# Swaps in a nanobody modelled against a clostridial methylated-DNA--[protein]-cysteine S-methyltransferase

Target, from a Clostridia bacterium: MYYSIWHTEFGWMGALGDEQGLAYIVLPKSAEAEVFEILKRHATTDRLEEKPSLFADLIREINCYFQGAAFDFTRFKLQWQLVTPYRQKVLRKAMEIPYGETRTYKWLAEAVGNPKGSRSVGQAMANNPWPIVVPCHRVIGTGGKLTGFGGGLALKERLLALEAGQSK

Starting nanobody (VHH): QVQLQESGGGLVQPGGSLRLSCAASGSIDGIIAMGWYRQVPGKERELVATIFSDDSAIFADSARGRFTISRGNAKNTVYLQMNNLKPEDTAVYYCWSLKVGYPLEPTWGQGTQVTVSS

Folding the sequences together gives this model.
Amino acid sequence: MYYSIWHTEFGWMGALGDEQGLAYIVLPKSAEAEVFEILKRHATTDRLEEKPSLFADLIREINCYFQGAAFDFTRFKLQWQLVTPYRQKVLRKAMEIPYGETRTYKWLAEAVGNPKGSRSVGQAMANNPWPIVVPCHRVIGTGGKLTGFGGGLALKERLLALEAGQSK
Amino acid sequence: QVQLQESGGGLVQPGGSLRLSCAASGSIDGIIAMGWYRQVPGKERELVATIFSDDSAIFADSARGRFTISRGNAKNTVYLQMNNLKPEDTAVYYCWSLKVGYPLEPTWGQGTQVTVSS
């Protein structure tokens, strides 16, 4: 299994994957070593090999995104078998939320045919293996509450502000 | 709805300083970010600085080291302190705020002119 760790304006990030697609993305952390420990915990093998070339397009587009470019990250291949069928359904629906827009957990629950399942949808968002690429930060609570984000609420605020500042 | 009022712009010599202020009023609960963009005529608006609800801040490269951003206490007022001003800092400076809601509510002020010239 391959990985890369890189520096961004928002901190150190990492990605895990192989030729079958992305397995995990680490949201910005203050230390490179913290990113590596997280990648190790999500690896499905004992052998991790650093291979930045495998992640070159992802790294470039994420860095551009942090500078305000509107990307849809739908071209990246994801290892969907790593999440349950229910979570796949929820995460794929979240990918439909456009840049600079938000939806509620209630909306997402209704859209996947589980209208009373806002809590279970929230768990899918909190455990999203591919943040930014699958835009769980665009899903908010009723009344505008920011909950259910694996990178913490401060980072969710920054991502929403980034996208809103570039929306027309 | 949120209203933003900028003040503190003006004419200043190179190397001088200005302090901009932005006061938010109206339905201000739920604002998670405030900040400053600037626009030179004929160009797109560009970020200068943003302050978030935890008082952390982001700066454009052109502003880093020369500008600081701070928040007033309970008044939802944000200050941009601009030091060592250069002619290329000449622009209209817009206050900007983001209120978290469904949908998100970005708001722009009317702008204040900053002119740096000899």
């Amino acid at each position: 299994m391959y990985y890369s760790i890189w520096h961004t304006e928002f901190g150190w990030m990492g990605a895990l994957g192989d030729e079958q697609g992305l397995a995990y993305i680490v949201l910005p952390k203050s230390a490179e070593a913290e990113v590596f420990e997280i990648l190790k915990r999500h690896a499905t093998t004992d052998r991790l090999e650093e291979k930045p070339s495998l992640f070159a397009d992802l790294i470039r587009e994420i860095n551009c995104y942090f500078q305000g470019a509107a990307f849809d990250f739908t071209r990246f291949k994801l290892q969907w078998q790593l999440v349950t069928p229910y979570r796949q359904k929820v995460l794929r629906k979240a990918m439909e939320i456009p840049y600079g827009e938000t939806r509620t957990y209630k909306w997402l629950a209704e859209a996947v045919g589980n209208p009373k399942g806002s809590r279970s949808v929230g768990q899918a968002m909190a455990n999203n293996p591919w943040p930014i690429v699958v835009p769980c930060h665009r899903v908010i609570g009723t009344g505008g509450k920011l909950t259910g984000f694996g990178g913490g609420l401060a980072l969710k605020e920054r991502l929403l502000a980034l996208e809103a500042g570039q929306s027309k | 709805q949120v209203q933003l009022q900028e003040s503190g712009g003006g004419l200043v010599q190179p190397g001088g300083s200005l302090r901009l202020s932005c006061a938010a009023s109206g339905s201000i609960d739920g604002i998670i970010a405030m900040g400053w963009y600037r626009q030179v005529p004929g160009k797109e608006r560009e970020l200068v600085a943003t302050i978030f609800s935890d008082d952390s801040a982001i700066f454009a490269d052109s502003a880093r080291g020369r500008f600081t951003i701070s928040r007033g206490n309970a008044k939802n007022t944000v200050y941009l302190q601009m030091n060592n001003l250069k002619p290329e800092d000449t622009a209209v400076y817009y206050c900007w705020s983001l209120k978290v809601g469904y949908p998100l509510e970005p708001t722009w002020g009317q702008g204040t002119q900053v002119t740096v010239s000899s």

The site comprised a target helix carrying Glu157, Arg158, Leu160, Ala161 and Ala164, together with neighbouring loops. In the starting model, the nanobody's CDR1 rested Ile32 on Glu157. From CDR2, Phe52 lay against Arg158 and Ala161, Ser53 hydrogen-bonded to Glu157, and Asp54 and Ser56 made polar contacts with Arg158. CDR3 covered the end of the helix and the loops around target Thr102 and Gly144.

Every structure and every outcome described here was computed, and none was measured. Residues are numbered sequentially along each chain, without an antibody numbering scheme. Each design was compared with the baseline, meaning the best design up to that point.

## I32T+I58A+L98G

I32T+I58A+L98G was predicted to be severely damaging, and no reliable pose emerged. In the baseline, binder Ile32 had rested on target Glu157 and binder Leu98 on target Ala161 and Ala164, while binder Ile58 only grazed the target. Every swap removed hydrophobic bulk, a plausible cause, although none could be blamed individually.

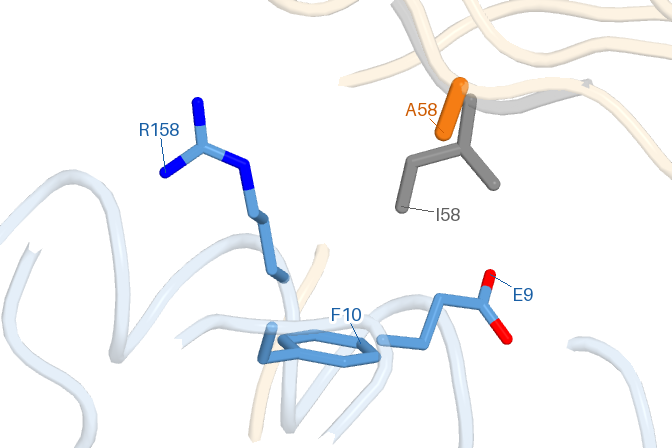
I58A laid onto the baseline pose near target Glu9, Phe10 and Arg158, with the old side chain in gray, the new one in orange and target residues in blue. The close-ups each come from a single predicted structure, whose polar contacts are dashed; the description keeps to bonds found in a majority of the models.

## I58V

I58V scored about level with the baseline. Like isoleucine, valine at this CDR2 position only brushed the target, now at Arg158 and Ser167. The pose shifted, adding contacts with target Gln166 and Ser167 but losing, among others, the hydrogen bond from binder Ser56 to target Arg158. These changes may have cancelled out, and the swap was not kept.

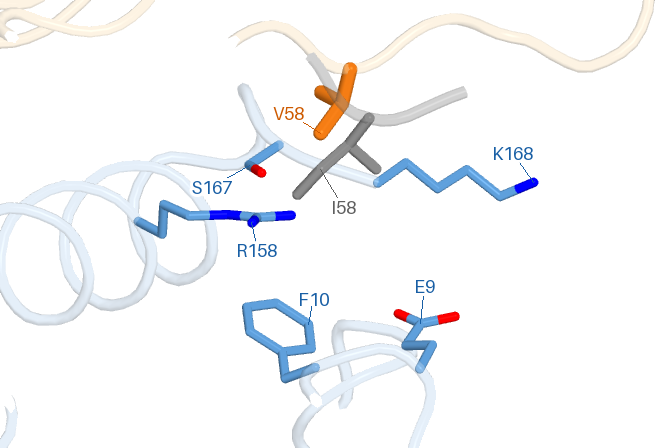
I58V with target Glu9, Phe10, Arg158, Ser167 and Lys168.

## L98V

L98V was predicted to be tolerated, without a gain that would displace the baseline. The shorter CDR3 side chain still covered target Ala161 and Ala164, and binder Ile32 and Tyr37 picked up contacts nearby. A branched hydrophobic residue of either size appeared to suit this small nonpolar patch.

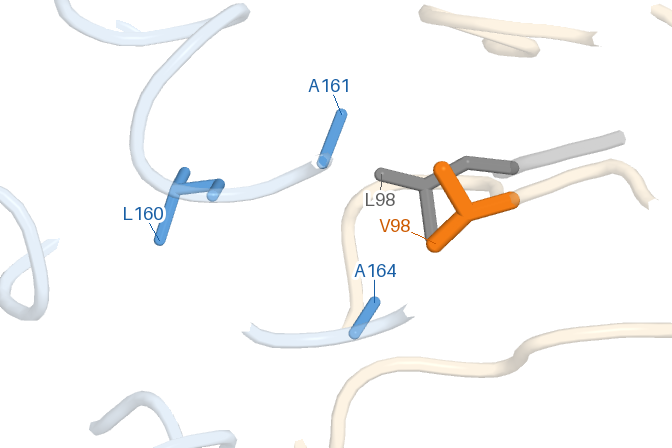
L98V with target Leu160, Ala161 and Ala164.

## S53N+Y102D

S53N+Y102D ranked worse than the baseline. Binder Ser53 had hydrogen-bonded to target Glu157, whereas asparagine found no lasting partner. In CDR3, Tyr102 had lain against target Arg103 and Thr104, and aspartate retained only Thr104, forming no salt bridge with the arginine. Either loss could have accounted for the decline.

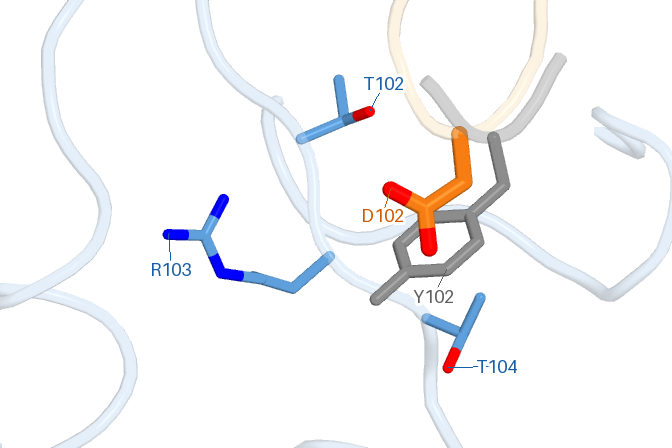
Y102D with target Thr102, Arg103 and Thr104.

## F52R+Y102F+L104D

F52R+Y102F+L104D was expected to hurt badly, and the complex could not be modelled with confidence. Binder Phe52 had contacted target Arg158 and Ala161, so arginine there risked charge repulsion. Binder Leu104 had contacted target Thr102 and Leu160, a poor setting for a carboxylate. Y102F removed only a hydroxyl, but its effect could not be separated from the others.

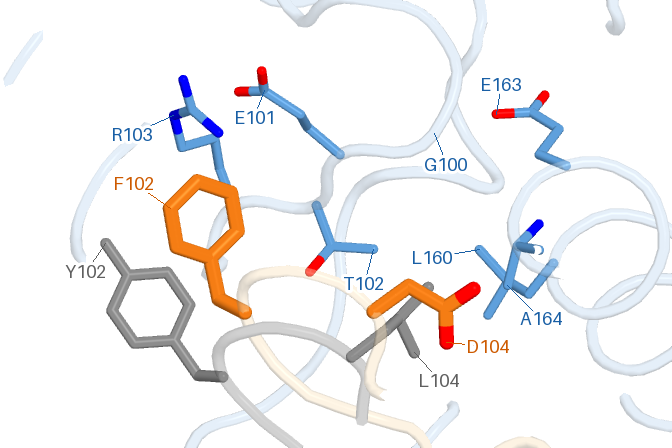
Y102F and L104D laid onto the baseline pose, with target Gly100 to Arg103, Leu160, Glu163 and Ala164.

## S53Y

On its own, S53Y scored far below the baseline and left no dependable pose. The small hydroxyl side chain of binder Ser53 had bonded to target Glu157. Tyrosine also carries a hydroxyl, but at the far end of a bulky ring, where it presumably could not reproduce that close interaction.

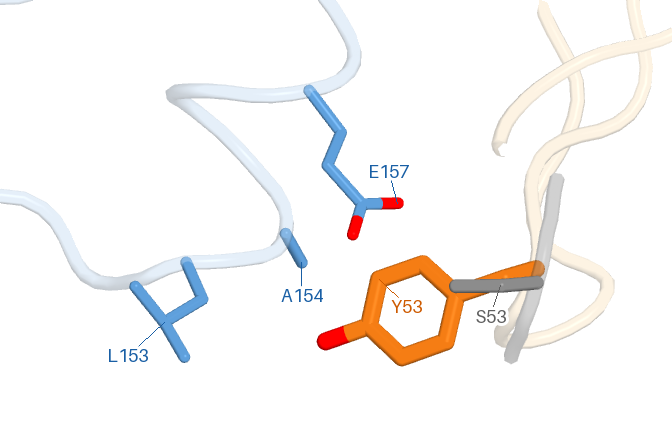
S53Y with target Leu153, Ala154 and Glu157.

## Y102R+P103R+P106V

Y102R+P103R+P106V was predicted to be advantageous and became the baseline. Within CDR3, Arg103 formed a salt bridge with target Glu101, where proline had made no steady contact. Binder Val106 settled against target Gln166, whereas its predecessor had merely grazed Ala164. Binder Arg102 made a main-chain hydrogen bond with target Thr102, despite lying near the like-charged target Arg103.

The pose also moved. Framework Tyr37 engaged target Gly165 and Gln166, while binder Phe52 and Trp96 left target Ala161, binder Ser56 lost its hydrogen bond, and binder Asp54 approached target Glu157. Removing the prolines may have let CDR3 follow the target loop more closely, but no swap was tested alone.

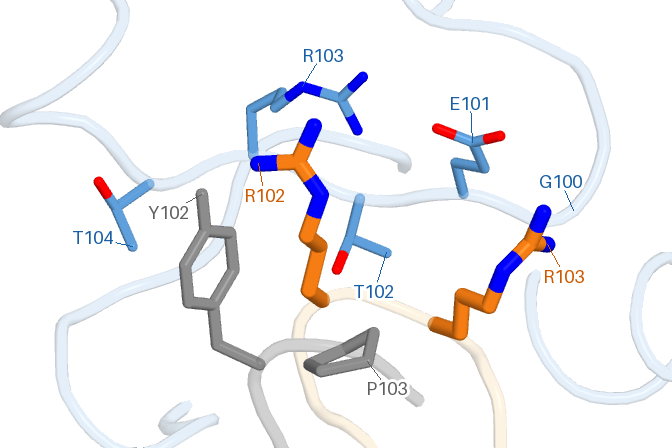
Y102R and P103R with target Gly100 to Thr104.

## I32V+F52Y

The pair I32V+F52Y ranked worse. Binder Ile32 had spanned target Leu146, Glu157 and Leu160, and valine no longer reached Leu160. Binder Tyr52 kept the contacts of phenylalanine with target Glu157 and Arg158. Elsewhere, binder Tyr37 lost its bond to target Gly165, and binder Leu98 moved from Ala164 to Leu160. These modest rearrangements did not single out a cause.

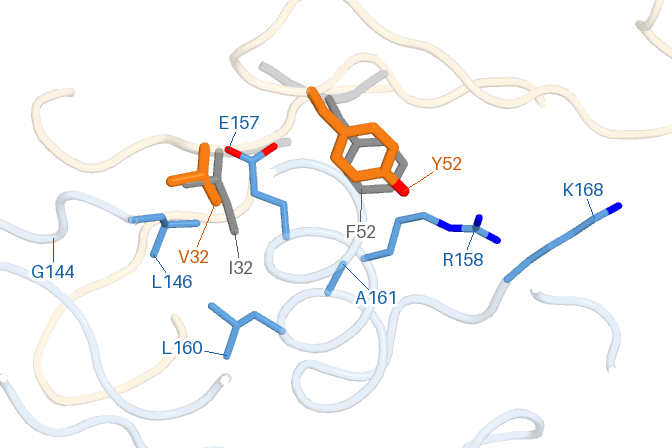
I32V and F52Y with target residues including Leu146, Glu157, Arg158 and Leu160.

## D54V+G101A+R102L

D54V+G101A+R102L was predicted to be harmless but no better, and was not carried forward. Binder Val54 exchanged an unfavourable approach to target Glu157 for packing against Leu153, Ala154 and Glu157, plus a backbone hydrogen bond. Binder Leu102 lay against target Arg103 without the charge conflict. Binder positions 101 and 102 both kept their backbone bonds to target Thr102, suggesting that the main chain mattered most there. Why relieving the repulsions brought no gain was unclear.

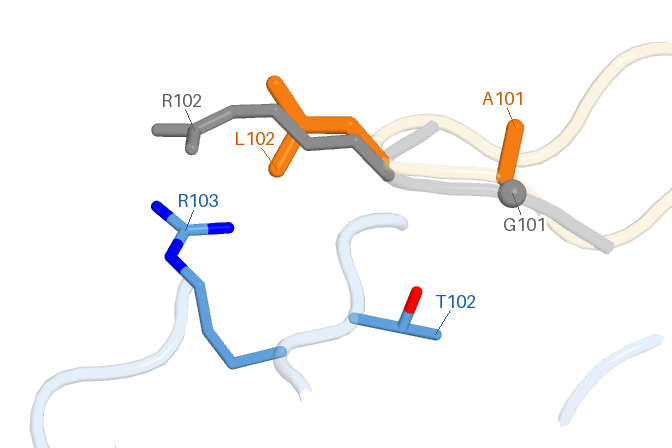
R102L and G101A with target Thr102 and Arg103.

## I58E

With I58E, the ranking was essentially unchanged, and the baseline stood. Binder Ile58 had only skimmed target Arg158, whereas glutamate packed against it and formed a salt bridge. An ion pair at the rim of an interface may barely repay the cost of displacing water, which would fit this neutral result.

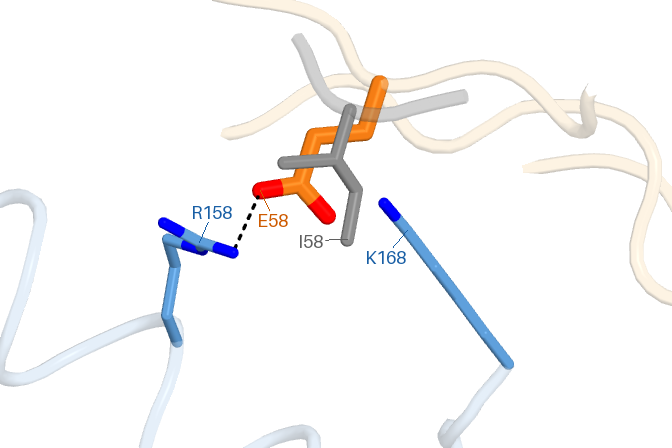
I58E with target Arg158 and Lys168.

## F52L+D54K

F52L+D54K scored below the baseline. Binder Leu52 touched target Ala154 and Glu157 but gave up the contact that the aromatic ring had made with Arg158. Binder Lys54 traded one like-charge neighbour, target Glu157, for another, Lys145. Binder Tyr37 also lost its bond to target Gly165. Either swap may have contributed.

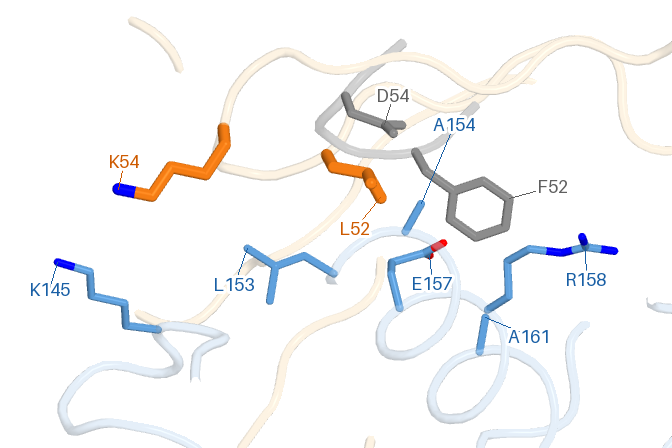
F52L and D54K with target residues including Lys145, Ala154, Glu157 and Arg158.

## I32L

The single swap I32L was predicted to be very harmful, with no trustworthy pose. Binder Ile32 had fitted against target Leu146, Glu157 and Leu160. Leucine has the same size and similar hydrophobicity but branches one carbon further out, so this position apparently depended on exact shape, either for the contact or for the conformation of CDR1.

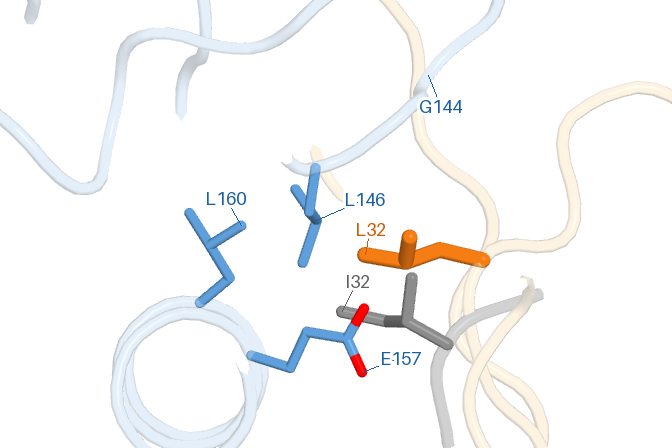
I32L with target Gly144, Leu146, Glu157 and Leu160.

## I28T+G30R

I28T+G30R scored above the baseline and replaced it. Binder Gly30 had made no persistent contact, while arginine reached across to target Gly143 and Gly144. Glycines leave the backbone exposed, offering a surface along which a long side chain can lie. Binder position 28 stayed clear of the target as either residue. The new contact was thus the visible explanation, although an indirect contribution from Thr28 remained possible.

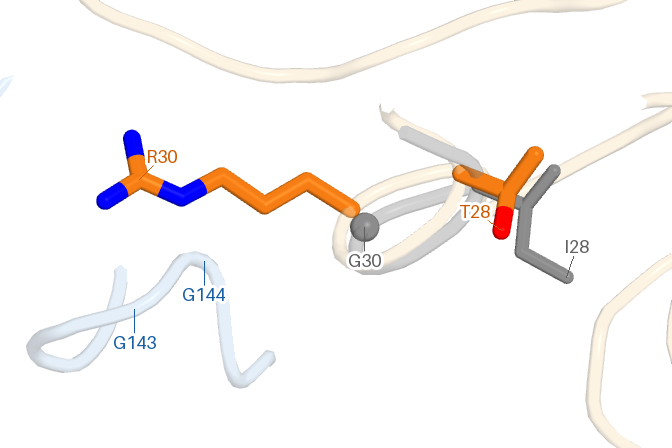
G30R and I28T with target Gly143 and Gly144.

## I32K+R102D

I32K+R102D ranked far worse and yielded no credible pose. Lysine put a charge where binder Ile32 had met target Leu146 and Leu160, and the adjacent Glu157 evidently did not rescue the design. Aspartate replaced binder Arg102, which had bonded to the backbone of target Thr102 and lain against target Arg103. Given the result of I32L, losing the isoleucine may have been enough.

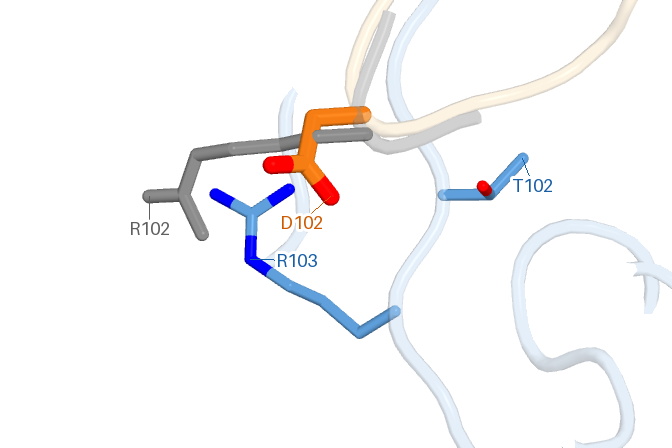
R102D laid onto the baseline pose, with target Thr102 and Arg103.

## S53A

S53A alone was predicted to be strongly damaging, again without a well-defined pose. Binder Ser53 had held target Glu157 through both its backbone and its side chain. Alanine removed only the hydroxyl, so crowding was an unlikely cause. Together with the asparagine and tyrosine designs, this pointed to a need for a precisely placed hydrogen-bond donor.

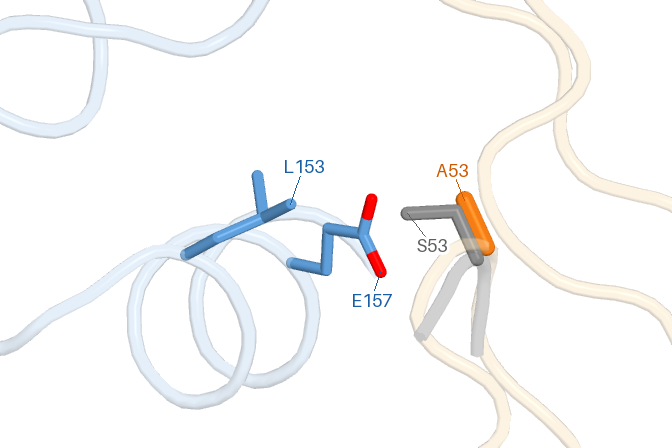
S53A laid onto the baseline pose, with target Leu153 and Glu157.

## F52W+S56D

F52W+S56D fell far below the baseline in score. Binder Trp52 retained target Glu157 and Arg158 and added Ala161, while binder Asp56 lost the serine's faint contact with target Ala154. Binder Tyr37 and Leu98 disengaged from target Gly165 and Ala164, respectively. The larger ring or the added negative charge may have disturbed the fit, but the contacts did not explain so large a drop.

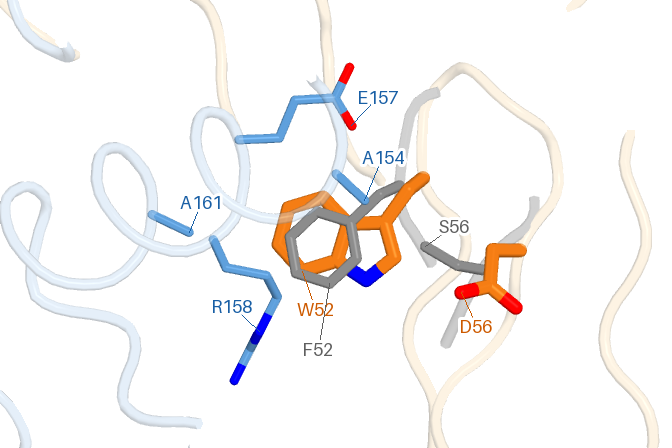
F52W and S56D with target Ala154, Glu157, Arg158 and Ala161.

## A33V

A33V was expected to help and was adopted as the baseline. Binder Ala33 had made no steady contact, whereas valine extended CDR1 onto target Glu157, probably filling space beside its side chain. Binder Phe52 gained target Ala154, and binder Leu98 took over Leu160 from Ile32 while leaving Ala164. The bond from binder Tyr37 to target Gly165 disappeared too, so its loss probably did not by itself explain the earlier declines.

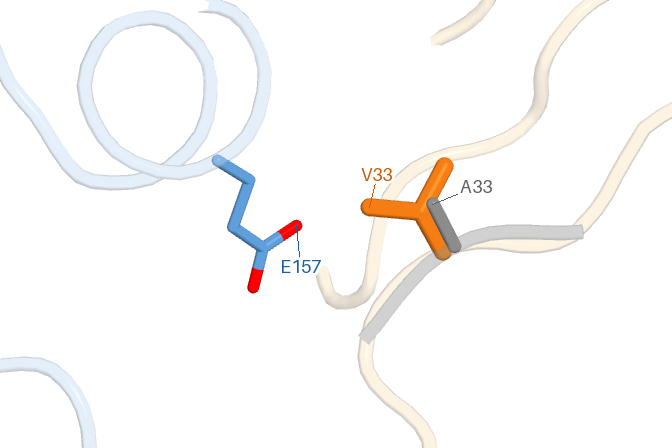
A33V with target Glu157.

## R30Y+S53Y+L104T

R30Y+S53Y+L104T was predicted to be highly damaging, and no convincing pose was found. The swaps replaced binder Arg30, which had lain on target Gly143, and binder Ser53, the partner of target Glu157. They also shortened binder Leu104, which had touched target Gly100, Leu160, Glu163 and Ala164. Because S53Y had been so costly alone, little could be inferred about the other swaps.

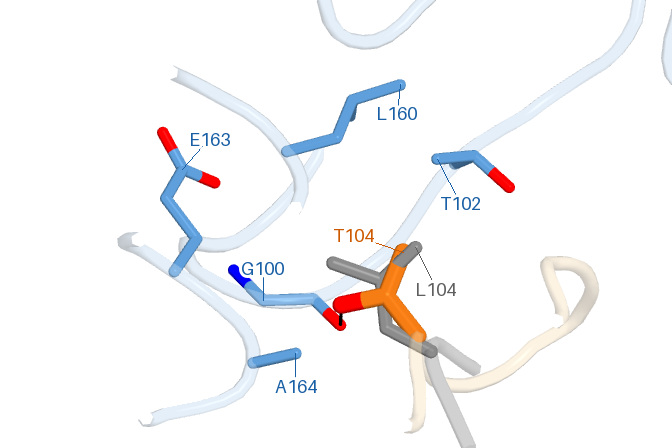
L104T with target Gly100, Thr102, Leu160, Glu163 and Ala164.

## Final design

The best design carried I28T+G30R+A33V+Y102R+P103R+P106V. It ranked far better than the starting nanobody, although its interface was predicted with only moderate confidence.

Final sequence: QVQLQESGGGLVQPGGSLRLSCAASGSTDRIIVMGWYRQVPGKERELVATIFSDDSAIFADSARGRFTISRGNAKNTVYLQMNNLKPEDTAVYYCWSLKVGRRLEVTWGQGTQVTVSS

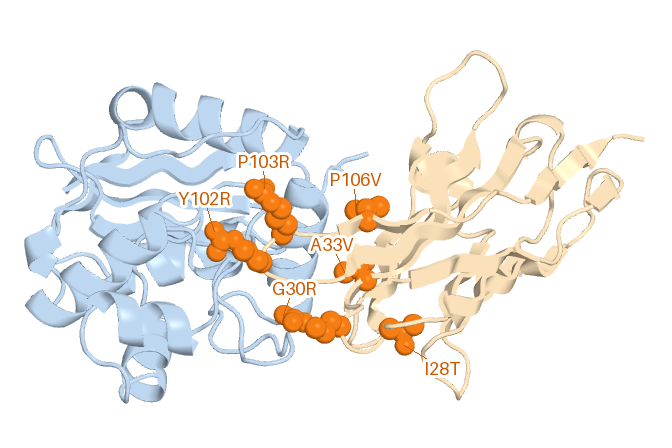
The whole final complex, with the target in pale blue, the binder in pale orange and side chains that differ from the start as orange spheres.

## What the predictions favoured

The predictions favoured a close fit around target Glu157. Single swaps gave the clearest evidence: serine at binder position 53 for hydrogen bonding, isoleucine at 32 against target Leu146 and Glu157, and valine at 33 for added packing. Binder Phe52 covered the adjoining helix, and every design replacing it ranked worse, though always alongside other swaps.

In CDR3, the models favoured backbone hydrogen bonds to target Gly100 and Thr102, with binder Arg103 facing target Glu101. Hydrophobic residues at binder positions 98, 104 and 106 covered the target from Leu160 to Gln166, and framework Tyr37 also engaged Gln166. In CDR1, Arg30 added reach toward target Gly143. Support for binder Arg30, Arg103, Leu104 and Val106 came only from combined swaps.

Binder positions 54, 58, 98, 101 and 102 allowed some variation, but neither adding a peripheral salt bridge nor relieving like-charge contacts improved the ranking. The predictions argued most strongly against replacing binder Ile32 or Ser53, even conservatively, and more tentatively against altering Phe52 or placing polar residues at position 104.